The starting design is a 64-residue minibinder that lays its third strand alongside a strand of its target, a DUF4265 domain-containing protein from Pseudomonas. All structures and binding effects described here are computed, and none has been measured.

The target sequence is: MQDIRVHVIKFEEGPEKFNGSVSDWNLMLPEKVSDEDALRIGYVLEFDSGGDGELFKVRHWNRKIVGGPLTKKSEWTLELGASRRLSAAAVESIMDAYTPGTDLDDLFVEKLEYCLVHGHKAPERIDNTGLLRHAMSFEEAKMAVANFYSVGSDQVHIRIIG

The starting binder sequence is: SNYRVVFATERPANLGGRLFIVFRIVVLFDSGIWIQQDPYVPADADDVDEIRREWERRVRELRQ

The two are predicted to dock like this:
């Protein structure tokens, strides 16, 4: 038995479309996920109620802490290294056998790894070490820019054009 | 620039029965706000040496 878990994301139908939780081989975890639990996530399974899903393997675990005089905020981003699209039947098979929040046994890990053997691999990107890269919030970016140019953060405006 | 690198370390960490290498950087801004980044990389990962090299390059860039 390994100290490794599957993080399960089930998209619910509603007024909103799918919220893609994985973006560009990264997943930001909810704030409620503790440091210990974050480091135990070795795989991510995404699926909707009516369709296929995708299994991912975590490659790196990135903790970012933004702090100040009276506050700090901690967040985890998982960097994903491999993926495999799964049929709805394969997703159901996993979900019938797995209780979210529990550790995998070795046989289950072997099955997940077998699923991933012929999947997609993330690009080999060394600059994905999490060092002030594209995962900055607008507030973090405004603060960094304001400090660089010696202006107040309220003098910095950031917008996405595209 | 109105910031400085306060802390840049490479350390092993044993968590959940797994050995990681942690490549920590802490940047402190004049405002008193700081940003800490802690990439956890499995110690046996094939890419650990490439990540170390990129981390070292990034630390140099931040310290300029």
């Amino acid at each position: 038995m390994q100290d490794i878990r599957v993080h399960v994301i089930k998209f619910e139908e509603g007024p909103e479309k799918f919220n893609g939780s994985v973006s560009d081989w990264n997943l930001m975890l909810p704030e409620k996920v503790s440091d210990e639990d974050a480091l135990r996530i070795g795989y991510v399974l995404e699926f909707d109620s009516g369709g296929d899903g995708e299994l991912f393997k975590v490659r790196h675990w990135n903790r970012k802490i933004v702090g100040g005089p009276l506050t700090k905020k901690s967040e985890w981003t998982l960097e994903l290294g491999a993926s495999r699209r799964l049929s709805a039947a394969a997703v159901e098979s996993i979900m019938d056998a797995y209780t979210p929040g529990t550790d995998l046994d070795d046989l289950f890990v072997e099955k997940l790894e077998y699923c991933l053997v012929h999947g997609h691999k993330a690009p080999e990107r060394i600059d994905n070490t999490g060092l002030l890269r594209h995962a900055m919030s607008f507030e973090e970016a405004k603060m960094a820019v304001a400090n660089f140019y010696s202006v107040g953060s309220d003098q910095v405006h950031i917008r996405i054009i595209g | 620039s109105n910031y400085r690198v306060v802390f840049a370390t490479e350390r092993p960490a044993n968590l959940g029965g797994r050995l990681f290498i942690v490549f920590r950087i802490v940047v402190l801004f004049d405002s008193g706000i700081w940003i800490q980044q802690d990439p956890y990389v499995p110690a046996d990962a094939d890419d650990v040496d490439e990540i170390r090299r990129e981390w070292e390059r990034r630390v140099r860039e931040l310290r300029q």

Binder residues Trp34, Gln36, Asp38 and Tyr40 form backbone hydrogen bonds with target Gly67, Ile65, Arg63 and Trp61, respectively, and Asp38 adds a salt bridge to that arginine. From the binder's other strands, Leu15 and Phe20 rest against target Leu39 and Trp61. The binder's Val41, Asp47 and Ile51 gather around target His60. This design is our first baseline, and every mutation is made in the binder.

What happens with p.Ile33Ser, at a third-strand isoleucine that only grazes target Val66, Gly67, Gly68 and Met143? The mutation is predicted to be tolerated, with no real gain, so the baseline stays. Serine brushes target Gly67, Gly68 and Pro69, and the pose shifts. Binder Ile35 trades target Lys64 for Glu140, while binder Ile25 and Gln37 lose their packing against target Leu131 and Lys64, respectively. The isoleucine's bulk seems to contribute little.

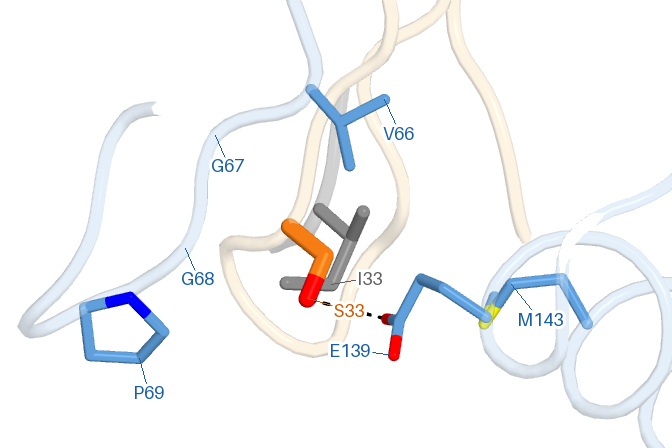
The p.Ile33Ser site, with the old side chain in gray, the new one in orange, and target residues including Val66, Gly67, Gly68 and Pro69 in blue. Dashes in these pictures mark polar contacts in a single prediction; the description keeps to bonds found in a majority of the models.

How about p.Phe29Val, where the second-strand ring makes only faint contact with target Ala144? This candidate is predicted to bind far worse, and it cannot be placed reliably on the target. So slight a contact does not explain the loss, though the ring may support the binder's own fold.

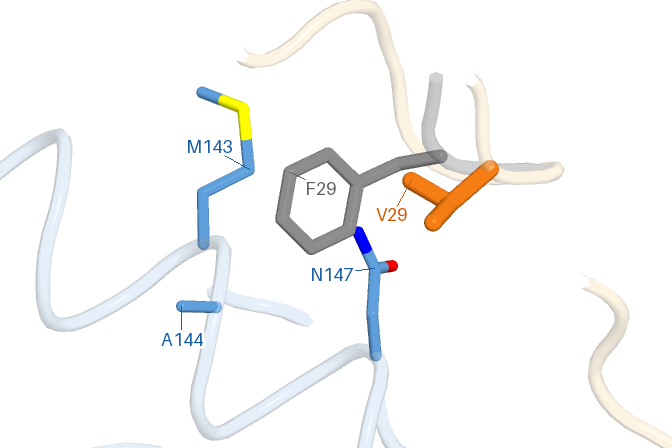
The p.Phe29Val mutation overlaid on the baseline pose, near target Met143, Ala144 and Asn147.

What should we expect from p.Gly16Val together with p.Glu54Ala, when the loop glycine just reaches target Asp3 and the helix glutamate skims target Ile126 and Asp127? The pair underperforms severely in silico and yields no dependable pose. The old contacts offer no explanation, and we cannot assign the result to either mutation alone.

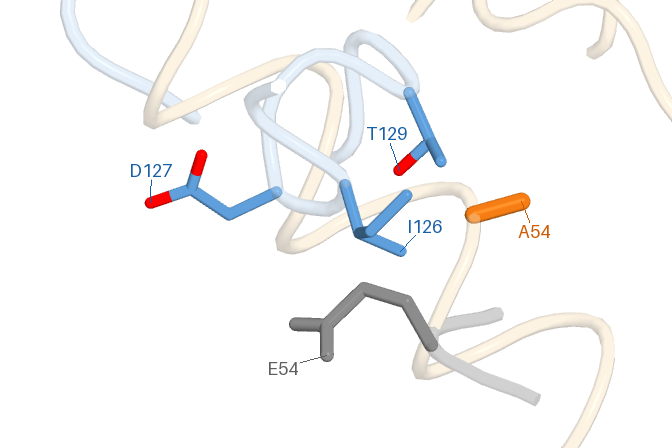
The p.Glu54Ala mutation overlaid on the baseline pose, beside target Ile126, Asp127 and Thr129.

Binder Ile25, on the second strand, sits against target Leu131, and binder Leu62, in the helix, lightly meets target Leu132. What comes of combining p.Ile25Val and p.Leu62Phe? The combination is predicted to be highly damaging, and no clear binding arrangement emerges. Shrinking one hydrophobic side chain and enlarging another could upset packing within the binder or against the target, but their effects cannot be separated.

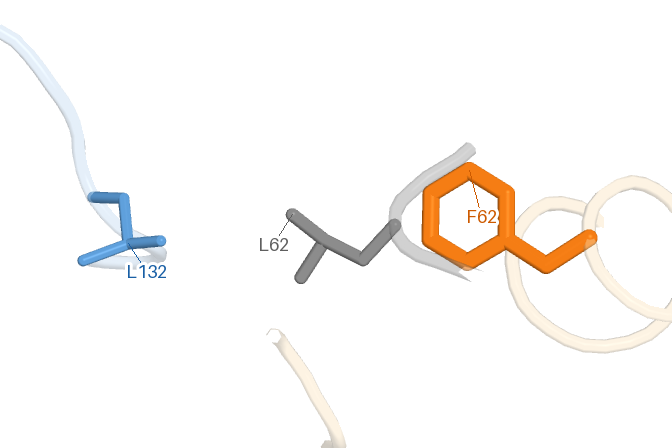
Target Leu132 with p.Leu62Phe superimposed on the baseline pose.

What if p.Tyr40Phe accompanies p.Glu54Ala? The third-strand tyrosine lies against target Leu39, Trp61 and Trp76, while the glutamate only skims target Ile126 and Asp127. This candidate is predicted to bind better, and both mutations enter the baseline. Phe40 keeps the tyrosine's packing and backbone hydrogen bond and also meets target Arg63, while Ala54 settles against target Asn128. The pose shifts, bringing binder Ile33 onto target Ala144 and drawing binder Ile25 and Gln37 off target Leu131. A ring without a hydroxyl may suit this largely hydrophobic patch, and removing a negative charge near target Asp127 may help, but neither mutation can claim the credit alone.

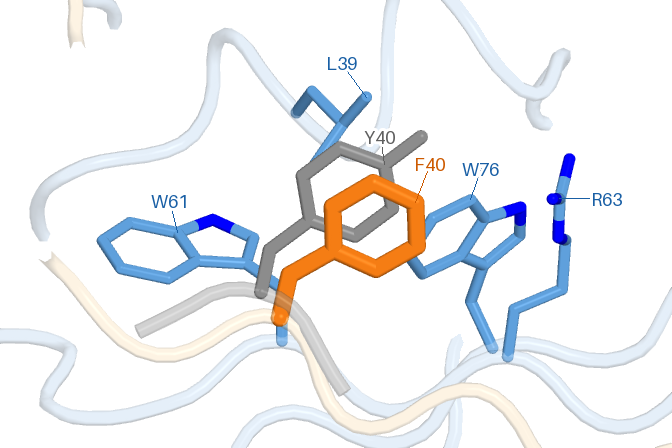
The p.Tyr40Phe site among target Leu39, Trp61, Arg63 and Trp76.

In this baseline, Arg58 of the binder's helix leans on target Leu132. How does p.Arg58Met fare? It is predicted to bind much worse, with no trustworthy pose. Methionine could in principle pack against leucine too, so the arginine's charge or reach may matter in a way this contact does not reveal.

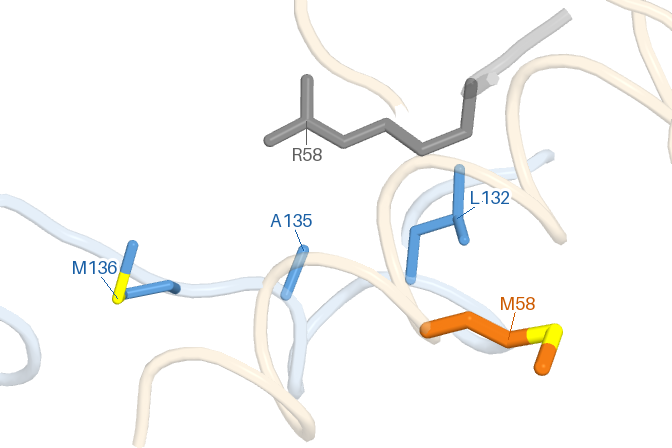
The p.Arg58Met mutation overlaid on the baseline pose, near target Leu132, Ala135 and Met136.

What does p.Ser31Phe do at a loop serine that scarcely reaches target Phe148? The candidate underperforms by a wide margin in silico, and its position on the target is unresolved. Perhaps the loop cannot accommodate a large ring, although the faint original contact leaves the cause open.

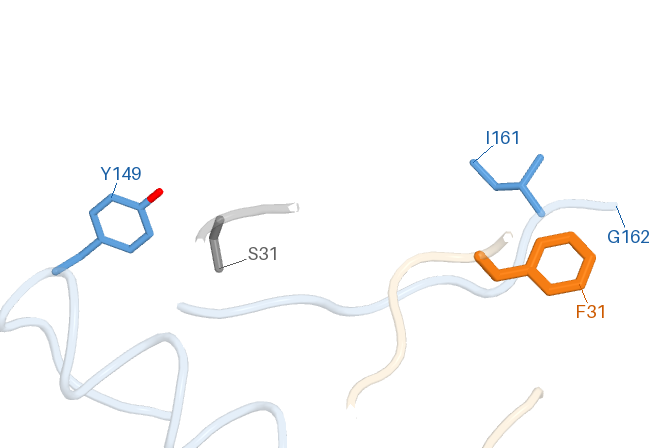
Target Tyr149, Ile161 and Gly162 with p.Ser31Phe superimposed on the baseline pose.

Binder Pro39 lies in the third strand and rests on target Leu131. What follows from p.Pro39Gln? The mutation is predicted to be strongly advantageous and joins the baseline. In place of the proline's packing, Gln39 makes a hydrogen bond to target His60. That bond is a plausible source of the gain. Proline also restricts the backbone and lacks an amide hydrogen, so replacing it may let the pairing strand take a more regular shape.

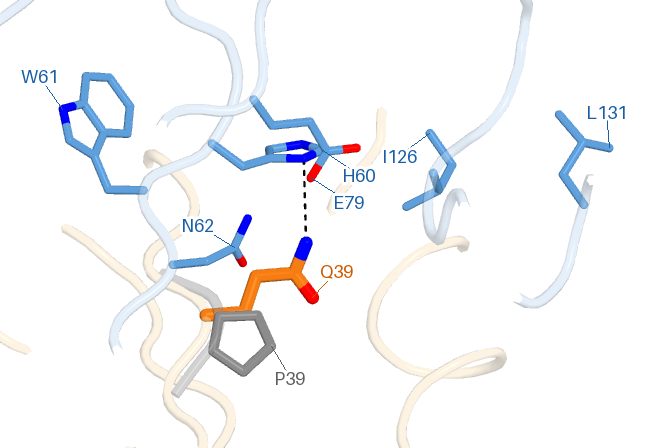
The p.Pro39Gln site with target residues including His60, Trp61, Asn62 and Leu131.

Glu50, in the binder's helix, sits close to the like charge of target Glu124. Does p.Glu50Gln make a difference? The candidate is predicted to bind about as well as the baseline and is not kept. Gln50 forms a hydrogen bond with target Glu124, and binder Ile35 and Gln37 gain packing against target Leu132 and Lys64, respectively. Water may already screen the original repulsion, which would leave little to gain from removing it.

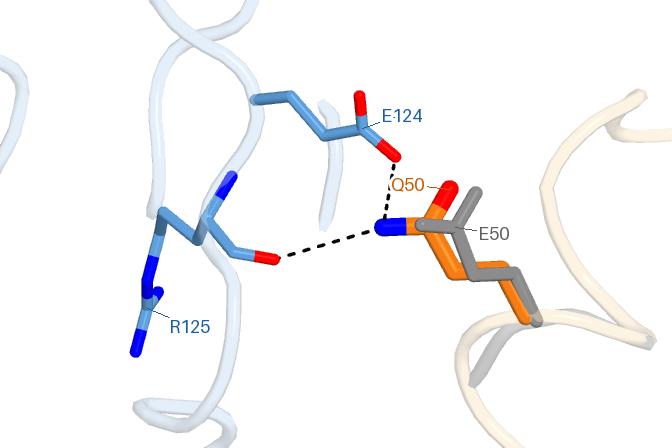
The p.Glu50Gln site beside target Glu124 and Arg125.

And p.Phe40Gln, where the ring contacts target Leu39, Trp61, Arg63 and Trp76, and the backbone pairs with Trp61? This mutation is predicted to be severely damaging, leaving no reliable pose. Glutamine can offer the same backbone hydrogen bond, so the side chain is the likely cause. Tyrosine and phenylalanine both cover this patch with a broad aromatic face, which a flexible polar amide cannot supply.

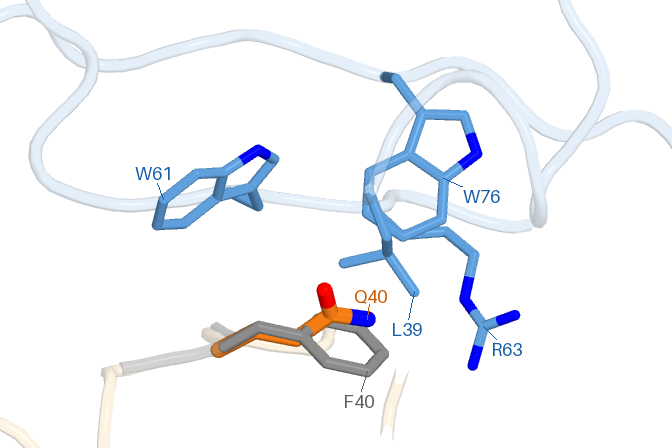
The p.Phe40Gln mutation overlaid on the baseline pose, among target Leu39, Trp61, Arg63 and Trp76.

Ala54 of the binder's helix now only brushes target Asp127. What would p.Ala54Lys change? In silico the candidate performs much like the baseline, so alanine stays. Lysine makes glancing contact with target Arg125 and Asp127 but forms no salt bridge. With both charges nearby and little direct contact, a positive side chain probably has little to offer.

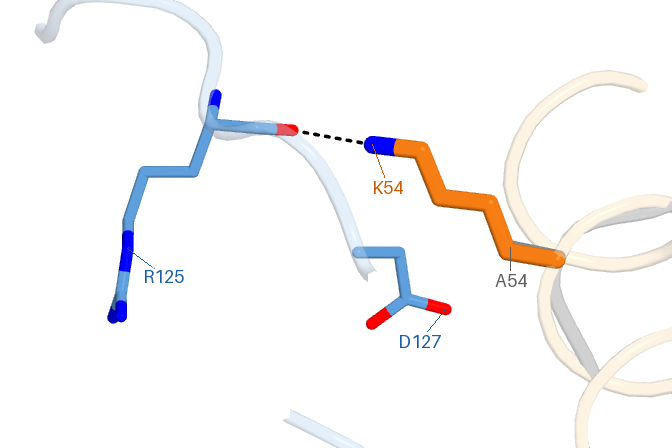
The p.Ala54Lys site near target Arg125 and Asp127.

How does p.Gly16Val behave on the present baseline, where the loop glycine still just reaches target Asp3? It outperforms the baseline in silico and is carried forward. Val16 nestles against target Glu36, Leu39 and Arg40, probably covering helix surface that glycine leaves bare. Notice that the binder now holds both Val16 and Ala54, the pair that fares so poorly in the starting design. The difference is the presence of Gln39 and Phe40, which suggests that the pair's effect depends on the pairing strand.

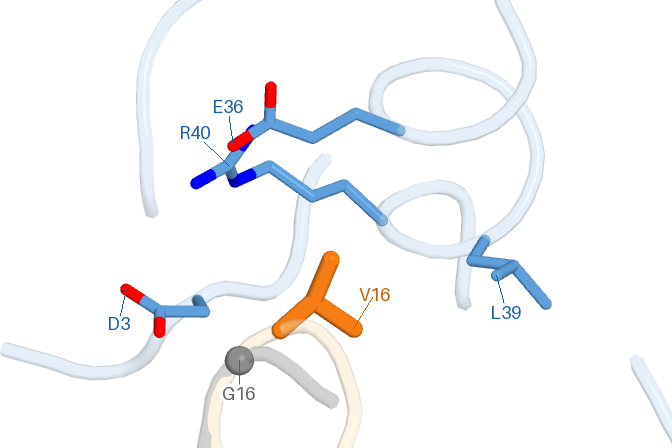
The p.Gly16Val site with target Asp3, Glu36, Leu39 and Arg40.

What about p.Trp34Asn with p.Val41Asn, both in the third strand? The tryptophan lies across target Ile65, Gly67 and Lys72, with a backbone hydrogen bond to Gly67, and the valine presses against target His60. The candidate is predicted to bind far worse and has no well-defined pose. Asparagine offers less hydrophobic surface and favors strands less than either residue, so packing and strand shape may both suffer. We cannot tell which mutation matters more.

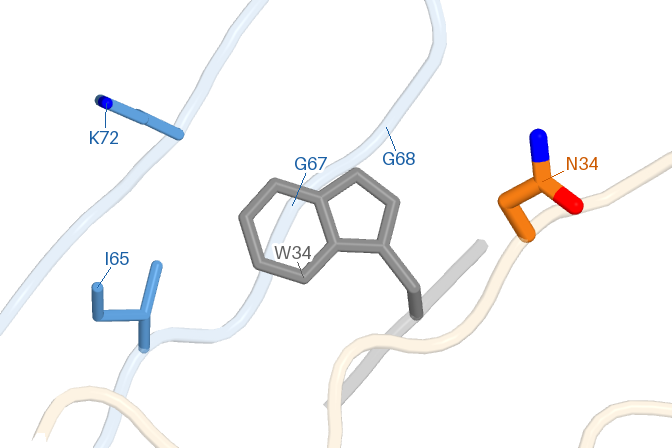
The p.Trp34Asn mutation overlaid on the baseline pose, beside target Ile65, Gly67, Gly68 and Lys72.

Binder Leu15, on the first strand, contacts target Leu39, and binder Pro42, on the third, contacts target Trp61. Where do p.Leu15Trp and p.Pro42Phe take us? Together they underperform heavily in silico. Trp15 meets target Asp35 as well as Leu39, and Phe42 remains against target Trp61. The pose shifts, and binder Glu50 is no longer close to target Glu124. These contacts look harmless and do not explain the loss, though one or both large rings may force a poorer overall fit.

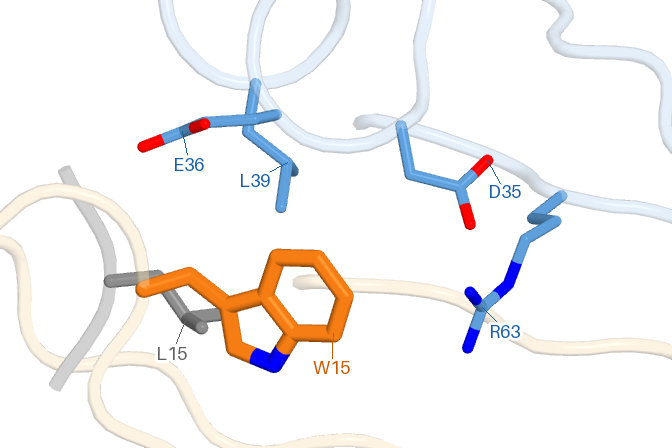
The p.Leu15Trp site with target Asp35, Glu36, Leu39 and Arg63.

What is the effect of p.Asn2Gly, at a loop residue with no lasting contact with the target? It is predicted to be tolerated without benefit, and the baseline is unchanged. Glycine finds no consistent partner either, as we might expect of a position outside the interface.

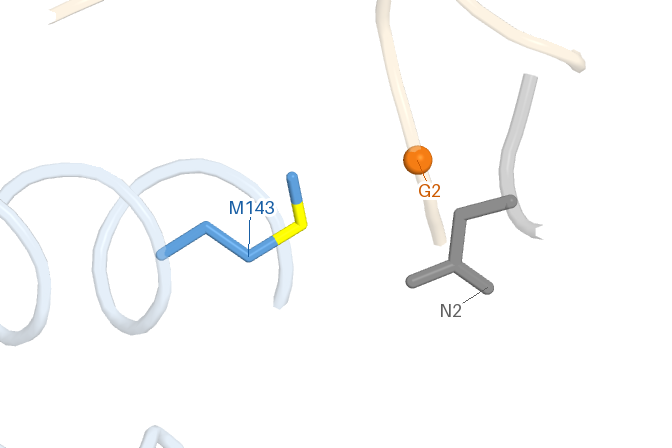
The p.Asn2Gly site, drawn with target Met143.

Does anything change with p.Asp30Glu, at a loop aspartate that grazes target Ile161? Predicted binding stays about the same, and the baseline keeps its aspartate. Glutamate preserves the charge but holds no steady contact with the target, suggesting that the original touch matters little.

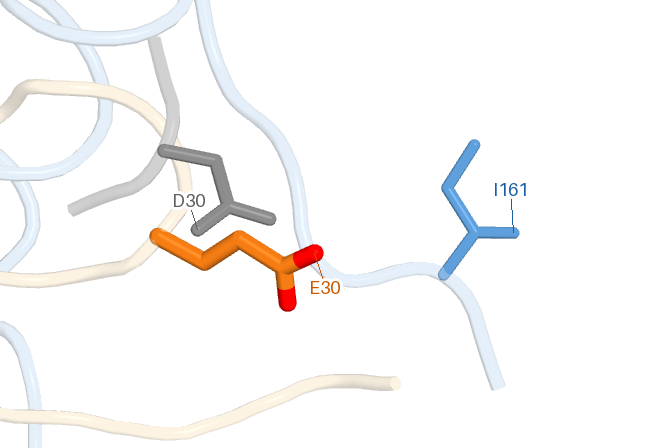
The p.Asp30Glu site, drawn with target Ile161.

The best design in this series carries p.Gly16Val, p.Pro39Gln, p.Tyr40Phe and p.Glu54Ala. It is predicted to bind far better than the start, and its interface is modeled with confidence.

Its sequence is: SNYRVVFATERPANLVGRLFIVFRIVVLFDSGIWIQQDQFVPADADDVDEIRRAWERRVRELRQ

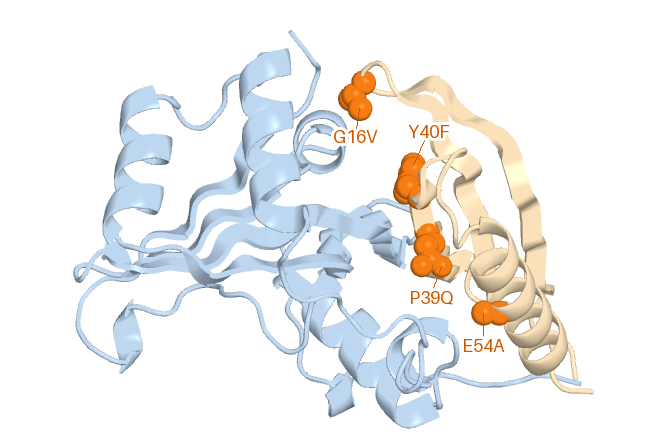
The whole final complex, with the target in pale blue, the binder in pale orange and the side chains that differ from the start as orange spheres.

So what does this target want from a binder? The predictions favor a strand whose positions 34, 36, 38 and 40 pair with the target backbone from Gly67 to Trp61. They favor an aromatic ring at binder position 40 against target Leu39, Trp61 and Trp76, and glutamine over proline at 39 for a hydrogen bond to target His60. With those in place, a compact hydrophobic valine at binder position 16 is favored against the target helix. The best model also keeps binder Trp34 across target Ile65, binder Asp38 in a salt bridge with target Arg63, and binder Val41 on target His60, although no candidate tests these individually.

The predictions argue against glutamine at binder position 40, asparagines at 34 and 41 together, large rings at 15 and 42 together, and valine at 25 combined with phenylalanine at 62. They also favor keeping binder Phe29, Ser31 and Arg58, which appear more sensitive than their modest contacts suggest. Binder positions 2, 30, 33, 50 and 54 accept the single mutations tried there with little predicted change.